User: The target is the capsular polysaccharide assembling protein CapF C-terminal domain-containing protein from Alphaproteobacteria.

Target sequence: MIIKDIKKNFEDDRGIITDIITKERIDYVTIITNKKGAIRGNHYHKETIQYLYVLEGSILVASQFEGKEIEKKILNAGSLLFNEAYERHAIKSMEDSKLLILTRGLRGGKDYESDTYKLASPLIT

Starting nanobody: QVQLVESGGGLVQAGGTLKLSCAASGSIDDFASMAWYRQAPGKQRELVASIISKDYKVYADSVKGRFTISKDNAENTLYLRMNSLKPEDTAVYYCKAIDTWSTNLDSYWGQGTQVTVSS

Computed backbone of the complex, before any changes:
């Protein structure tokens, strides 16, 4: 999995400006809130790629490529996750959390469901 | 600023072979990943093959066993060797790199190279 702790571009008495990603076409921008203990994912996509930015709280993320070991990490506010196509992924909210999801490809409705491949063995339970 | 330039596309008969090249303006060891994507008319841009981290390679189901991704660090070039080409492989092929060195996550895309497979 690709993870980046995003740093501010500029700060003054009015506040902070932070660029998260650049030079990428995004088809959908989604806010997700999670209660502590919520689990999402345990799947992969063939066409869809996603960026996950932690706005508030913390999450456990898990990733696996076919034939490789499961990787796990805690992401806190300010962390960005990129999941490639064919990357198996799941998250568990370790506290109440707020996430920004940036999606290229299929998102929402039946089109997203048609490009979602559930795992027989969950990465997180 | 990183530049990616694809070459090697063209018209080929079904069953044929092509080799695509993506020349990078900097060291390709510095990228977190490099990949080939493709887009056919009216379709979404989809992953073809990727090299992630060191040398872990990912292939789309539709190209496994036919396509090979590789990189040459000395030439700063990513390759895609395409064997047993089919008409459904017809698309614009794009090189992508992900850089995590800056303050944000940067994606770099090439301009694309057209591959046309005739029956």
């Amino acid at each position: 999995m690709i993870i980046k702790d995003i740093k501010k571009n500029f700060e003054d008495d009015r506040g902070i400006i932070t660029d998260i990603i650049t030079k990428e076409r995004i088809d959908y921008v989604t806010i997700i809130t999670n209660k502590k203990g919520a689990i999402r994912g345990n799947h992969y996509h063939k066409e869809t790629i996603q960026y996950l930015y932690v706005l508030e709280g913390s999450i456990l993320v898990a990733s696996q490529f076919e034939g490789k070991e499961i990787e796990k990490k805690i992401l806190n506010a300010g962390s960005l996750l990129f999941n490639e196509a064919y990357e198996r992924h799941a998250i568990k909210s370790m506290e109440d959390s707020k996430l920004l999801i940036l999606t290229r490809g299929l998102r929402g409705g039946k089109d997203y469901e048609s490009d979602t491949y559930k795992l027989a063995s969950p990465l997180i339970t | 600023q990183v530049q990616l330039v694809e070459s090697g596309g063209g018209l080929v008969q079904a069953g044929g072979t092509l080799k695509l090249s993506c020349a990078a303006s900097g060291s390709i060891d510095d990228f977190a990943s490099m990949a080939w994507y493709r887009q056919a008319p009216g379709k979404q841009r989809e992953l073809v093959a990727s090299i992630i981290s060191k040398d872990y390679k990912v292939y789309a189901d539709s190209v496994k066993g036919r396509f090979t991704i590789s990189k040459d660090n000395a030439e700063n070039t990513l390759y895609l060797r395409m064997n047993s080409l089919k008409p459904e492989d017809t698309a614009v092929y794009y090189c992508k790199a992900i850089d995590t060195w800056s303050t944000n996550l940067d994606s770099y895309w090439g301009q694309g190279t057209q591959v046309t497979v005739s029956s």

Advisor: All structures and effects of changes here are computed predictions, not measurements.

User: Numbering each chain sequentially, the binder's S33 in CDR1 only grazes target I2. Evaluate S33Y: better binder, worse binder, or equivalent?

Advisor: A better binder, as predicted, and the new baseline. Y33 rests against target F82 and hydrogen-bonds to E84, which also gains binder S50 as a partner while losing Y37. Tyrosine probably fills space that serine leaves empty.

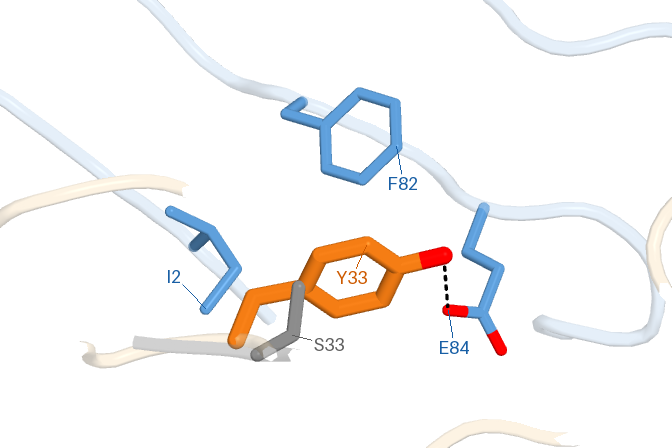
S33Y beside target I2, F82 and E84, with the old side chain gray, the new one orange and target residues blue. Dashes in these pictures mark polar contacts in a single prediction; the discussion ignores those that don't recur across predictions.

User: In CDR3, I98 touches target F82 and D106 hydrogen-bonds to target T22. Suppose someone swapped in I98E and D106N. Would that be an upgrade for binding?

Advisor: No, a large predicted downgrade, so the baseline stays. The variant cannot be placed reliably on the target. A charge against F82's greasy ring could be costly, but neither change can be singled out.

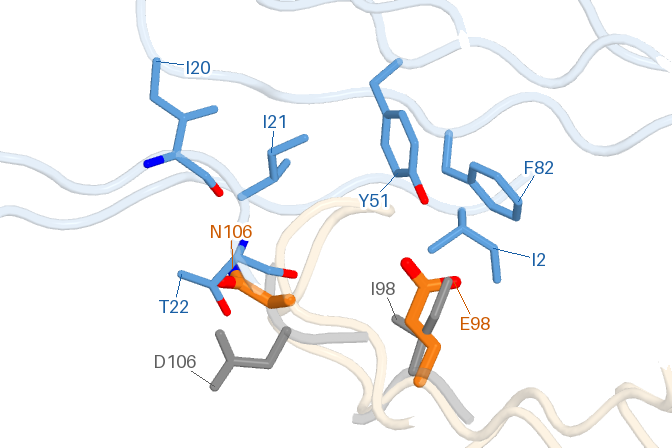
I98E and D106N laid onto the earlier pose, near target I2, T22 and F82.

User: S50 in CDR2 has that hydrogen bond to target E84. Does S50D render the binder less effective at binding the target?

Advisor: Yes, far less effective in the prediction, with no dependable binding arrangement. Aspartate likely replaces a hydrogen-bond donor with a charge that repels E84. S50 stays.

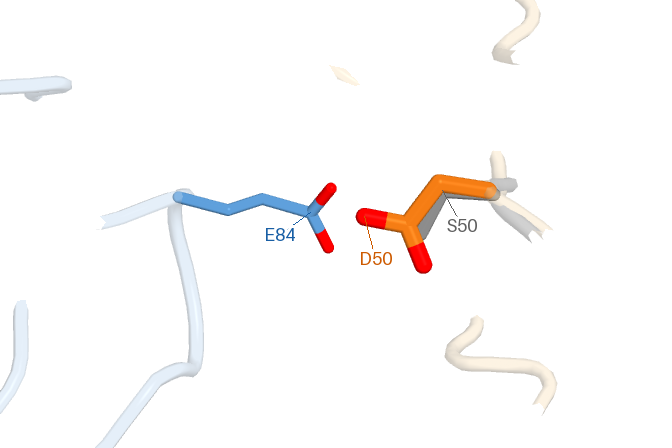
S50D laid onto the earlier pose, beside target E84.

User: V58 in CDR2 lies against target F65 and Y86. Evaluate V58L: better, worse, or equivalent?

Advisor: A worse predicted binder, so V58 stays. Leucine touches the same rings, while the binder's K96 and D99 lose bonds to target Y51 and K4. The longer side chain may nudge the binder out of position.

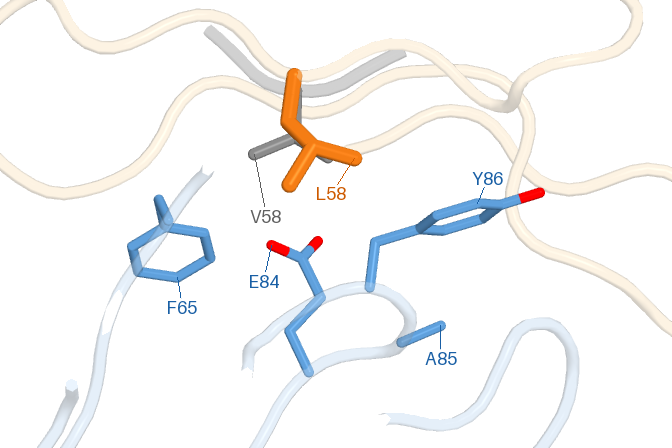
V58L near target F65 and Y86.

User: K96 in CDR3 forms a salt bridge with target E24 and a hydrogen bond with Y51. Would swapping in K96Q be an upgrade?

Advisor: No, a steep computed downgrade, and it is dropped. Glutamine still hydrogen-bonds to E24, but loses the charge pairing and the Y51 bond. The positive charge probably matters here.

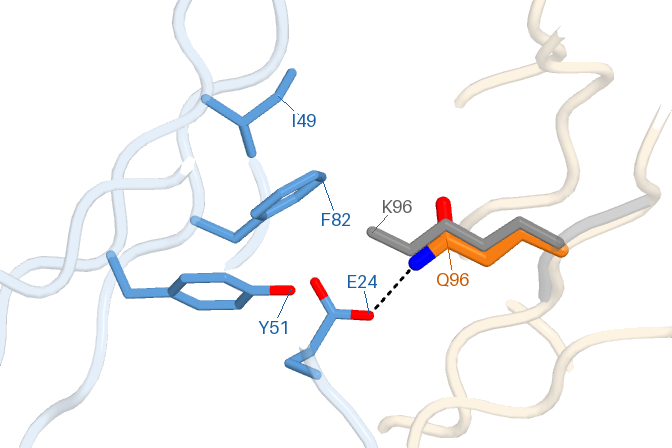
K96Q near target E24 and Y51.

User: S107 in CDR3 bonds backbone to backbone with target T22. Does S107N make the binder less effective?

Advisor: No, it is predicted to be more effective and joins the baseline. Asparagine keeps that bond, adds hydrogen bonds to the target's T22 backbone and Y51, and touches K23. Its amide seems to reach partners that serine cannot.

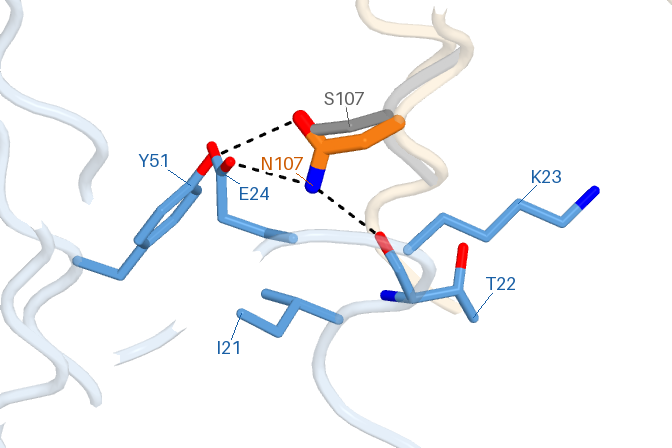
S107N near target T22, K23 and Y51.

User: T103 in CDR3 touches target K7, and their backbones hydrogen-bond. Evaluate T103E: better, worse, or equivalent?

Advisor: Equivalent in the prediction, so T103 stays. Glutamate keeps both contacts but forms no salt bridge, suggesting that this position works mainly through its backbone.

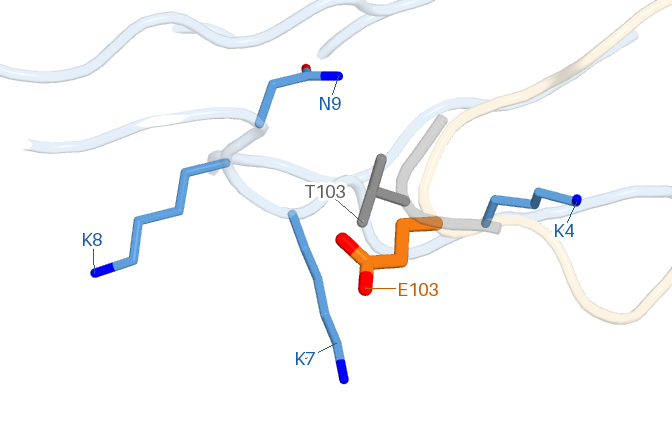
T103E near target K4, K7 and K8.

User: Y56 in CDR2 leans on target F65 and K68. Suppose someone swapped in Y56V. An upgrade?

Advisor: Yes, a predicted upgrade, and it is carried forward. Valine keeps F65 and gives up K68, while binder W109 picks up target K23. The large ring appears dispensable, though the contacts don't clearly explain the gain.

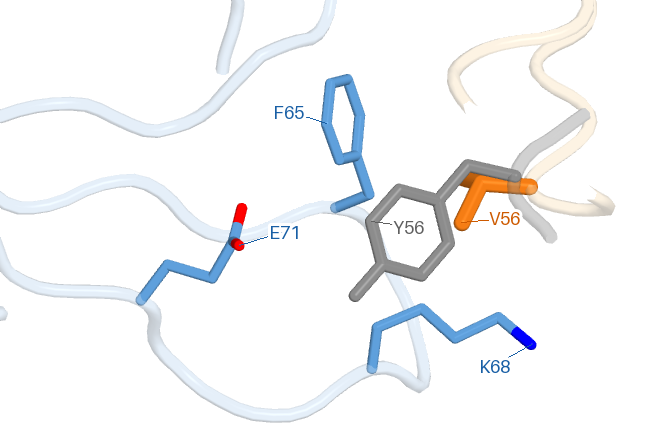
Y56V near target F65 and K68.

User: L105 in CDR3 nestles against target Y51 and L80, with backbone bonds to I20 and T22. Does L105S make the binder less effective?

Advisor: Yes, less effective as modelled, so L105 stays. Serine keeps the backbone bonds and touches target I21, but loses Y51 and L80. It is probably too small and polar for this hydrophobic spot.

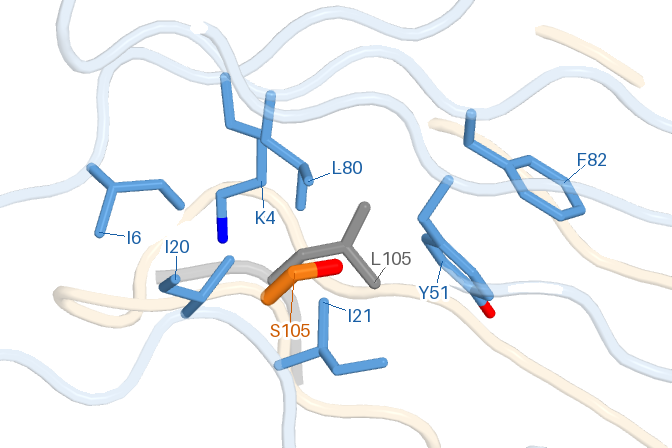
L105S near target I21, Y51 and L80.

User: The binder's N107 bonds to target T22 and Y51 and touches K23. Evaluate N107H: better, worse, or equivalent?

Advisor: A much worse predicted binder, so N107 stays. Histidine keeps the Y51 bond and touches target I21 and E24, but loses T22. Binder L105 also loses its backbone bonds to I20 and T22, so the ring may pry this stretch away.

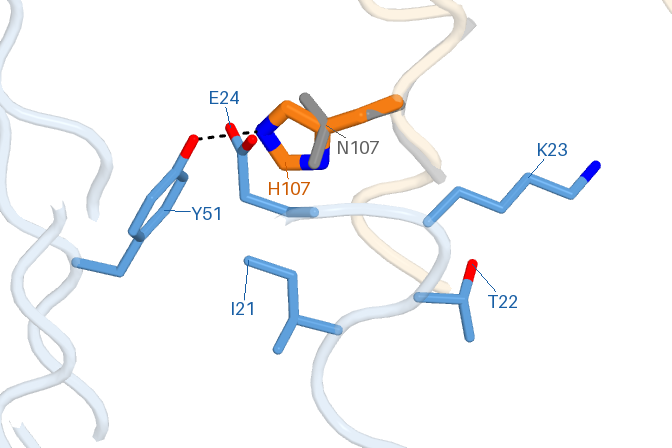
N107H near target I21, T22, E24 and Y51.

User: I52 in CDR2 contacts target F65 and E84. Would I52L be an upgrade?

Advisor: No, more of a wash in the prediction, and the baseline stands. Leucine keeps F65 and trades E84 for target I2, apparently an even exchange.

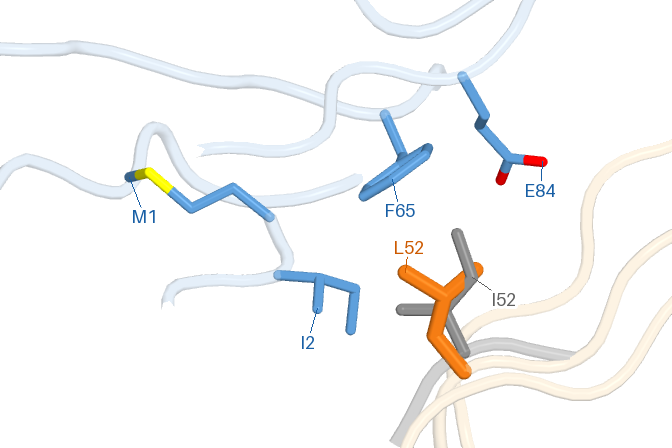
I52L near target I2, F65 and E84.

User: Back to the binder's I98, against target F82. Does I98Y make the binder less effective?

Advisor: Yes, predicted binding falls sharply, so I98 stays. Tyrosine touches target I2 and loses F82, suggesting that it is too bulky for isoleucine's place.

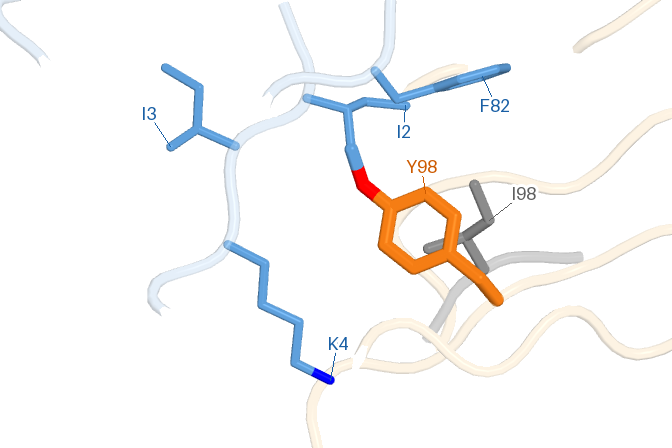
I98Y near target I2 and F82.

User: Binder I52 still meets target F65 and E84. Evaluate I52V: better, worse, or equivalent?

Advisor: Equivalent, as computed, so I52 remains. Like leucine, valine contacts target I2 and F65. The position seems to tolerate different aliphatic shapes.

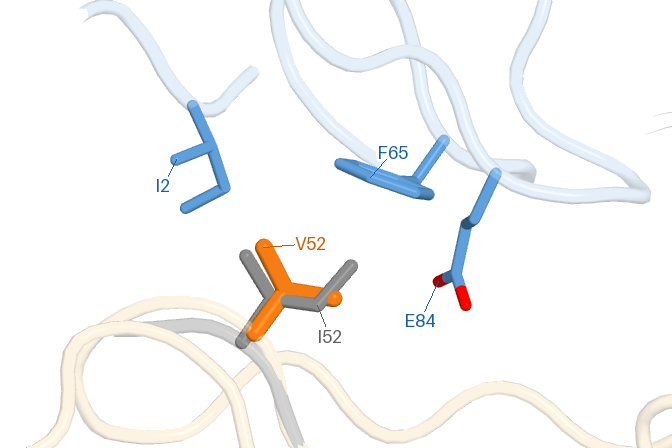
I52V near target I2, F65 and E84.

User: Binder V56 touches target F65, and binder L105 sits against Y51 and L80. Suppose someone swapped in V56L and L105R. An upgrade?

Advisor: No, a major predicted downgrade with no trustworthy placement, and both are dropped. Arginine would bring a charge into a hydrophobic spot, a plausible cause, but neither change is tested alone.

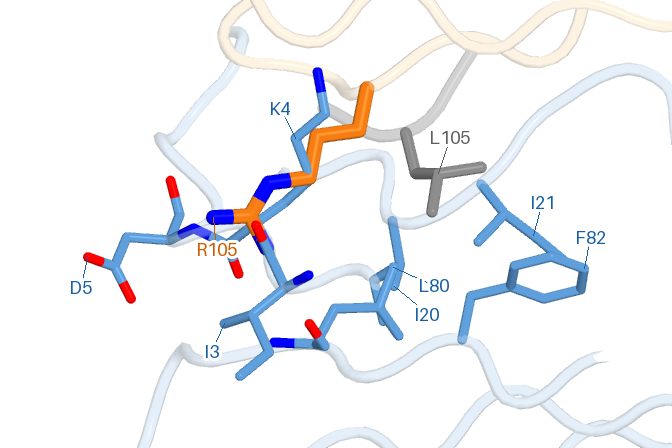
L105R laid onto the earlier pose, near target I20, L80 and F82.

User: In CDR3, N104 only brushes target K4, I6, D19 and I20, and Y108 has no lasting contact. Do N104R and Y108F together make the binder less effective?

Advisor: No, more effective by prediction, and both enter the baseline. The binder's R104 forms a salt bridge with target D19 and lies along I20 and T22, while F108 still has no lasting contact. The charge pair is a plausible reason, though the two changes aren't separated.

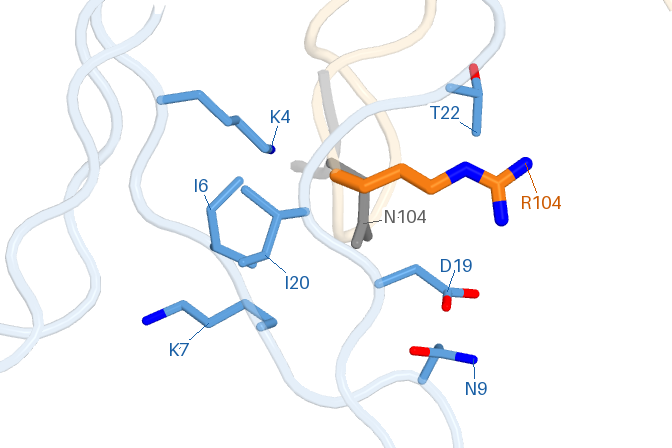
N104R near target D19, I20 and T22.

User: Binder K96 now has just its salt bridge to target E24. Evaluate K96Y: better, worse, or equivalent?

Advisor: A far worse predicted binder, so K96 stays. Tyrosine hydrogen-bonds to target Y51 but loses E24, and the bridge from binder R104 to target D19 disappears too. As with glutamine, the missing charge is the likely problem.

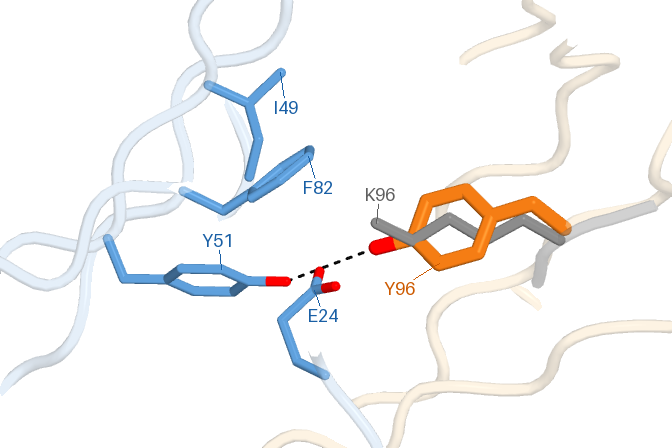
K96Y near target E24 and Y51.

User: Which design comes out best, and what does this target want?

Advisor: The best carries S33Y, Y56V, N104R, N107 in place of serine, and Y108F. It has a confidently modelled interface and far better predicted binding than the start.

Final sequence: QVQLVESGGGLVQAGGTLKLSCAASGSIDDFAYMAWYRQAPGKQRELVASIISKDVKVYADSVKGRFTISKDNAENTLYLRMNSLKPEDTAVYYCKAIDTWSTRLDNFWGQGTQVTVSS

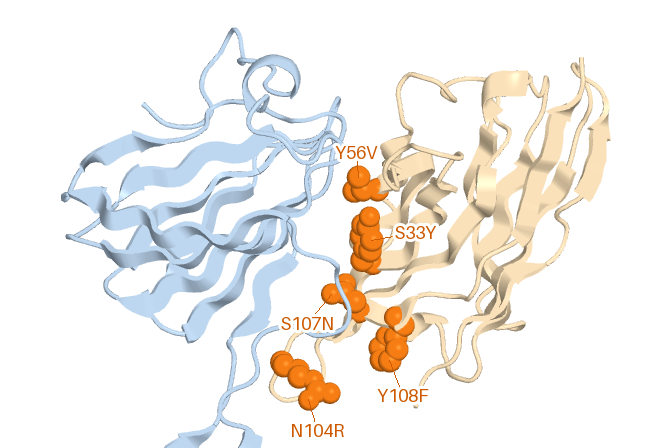
The final complex, target pale blue and binder pale orange, with side chains that differ from the start as orange spheres.

The predictions favor a CDR3 that follows target I20 to T22 through backbone bonds, with leucine at binder 105 against Y51 and L80, and asparagine at 107 bonding to T22 and Y51. They favor lysine at 96 facing target E24 and, less certainly, arginine at 104 facing D19.

Target F82 suits isoleucine at binder 98 and tyrosine at 33, which joins S50 in hydrogen-bonding to target E84. Around target F65 and Y86, valines at binder 56 and 58 do best. Position 52 accepts isoleucine, leucine or valine, and 103 accepts threonine or glutamate.

They argue against an acid at binder 50, a neutral residue at 96, a small polar one at 105, and extra bulk at 58, 98 or 107.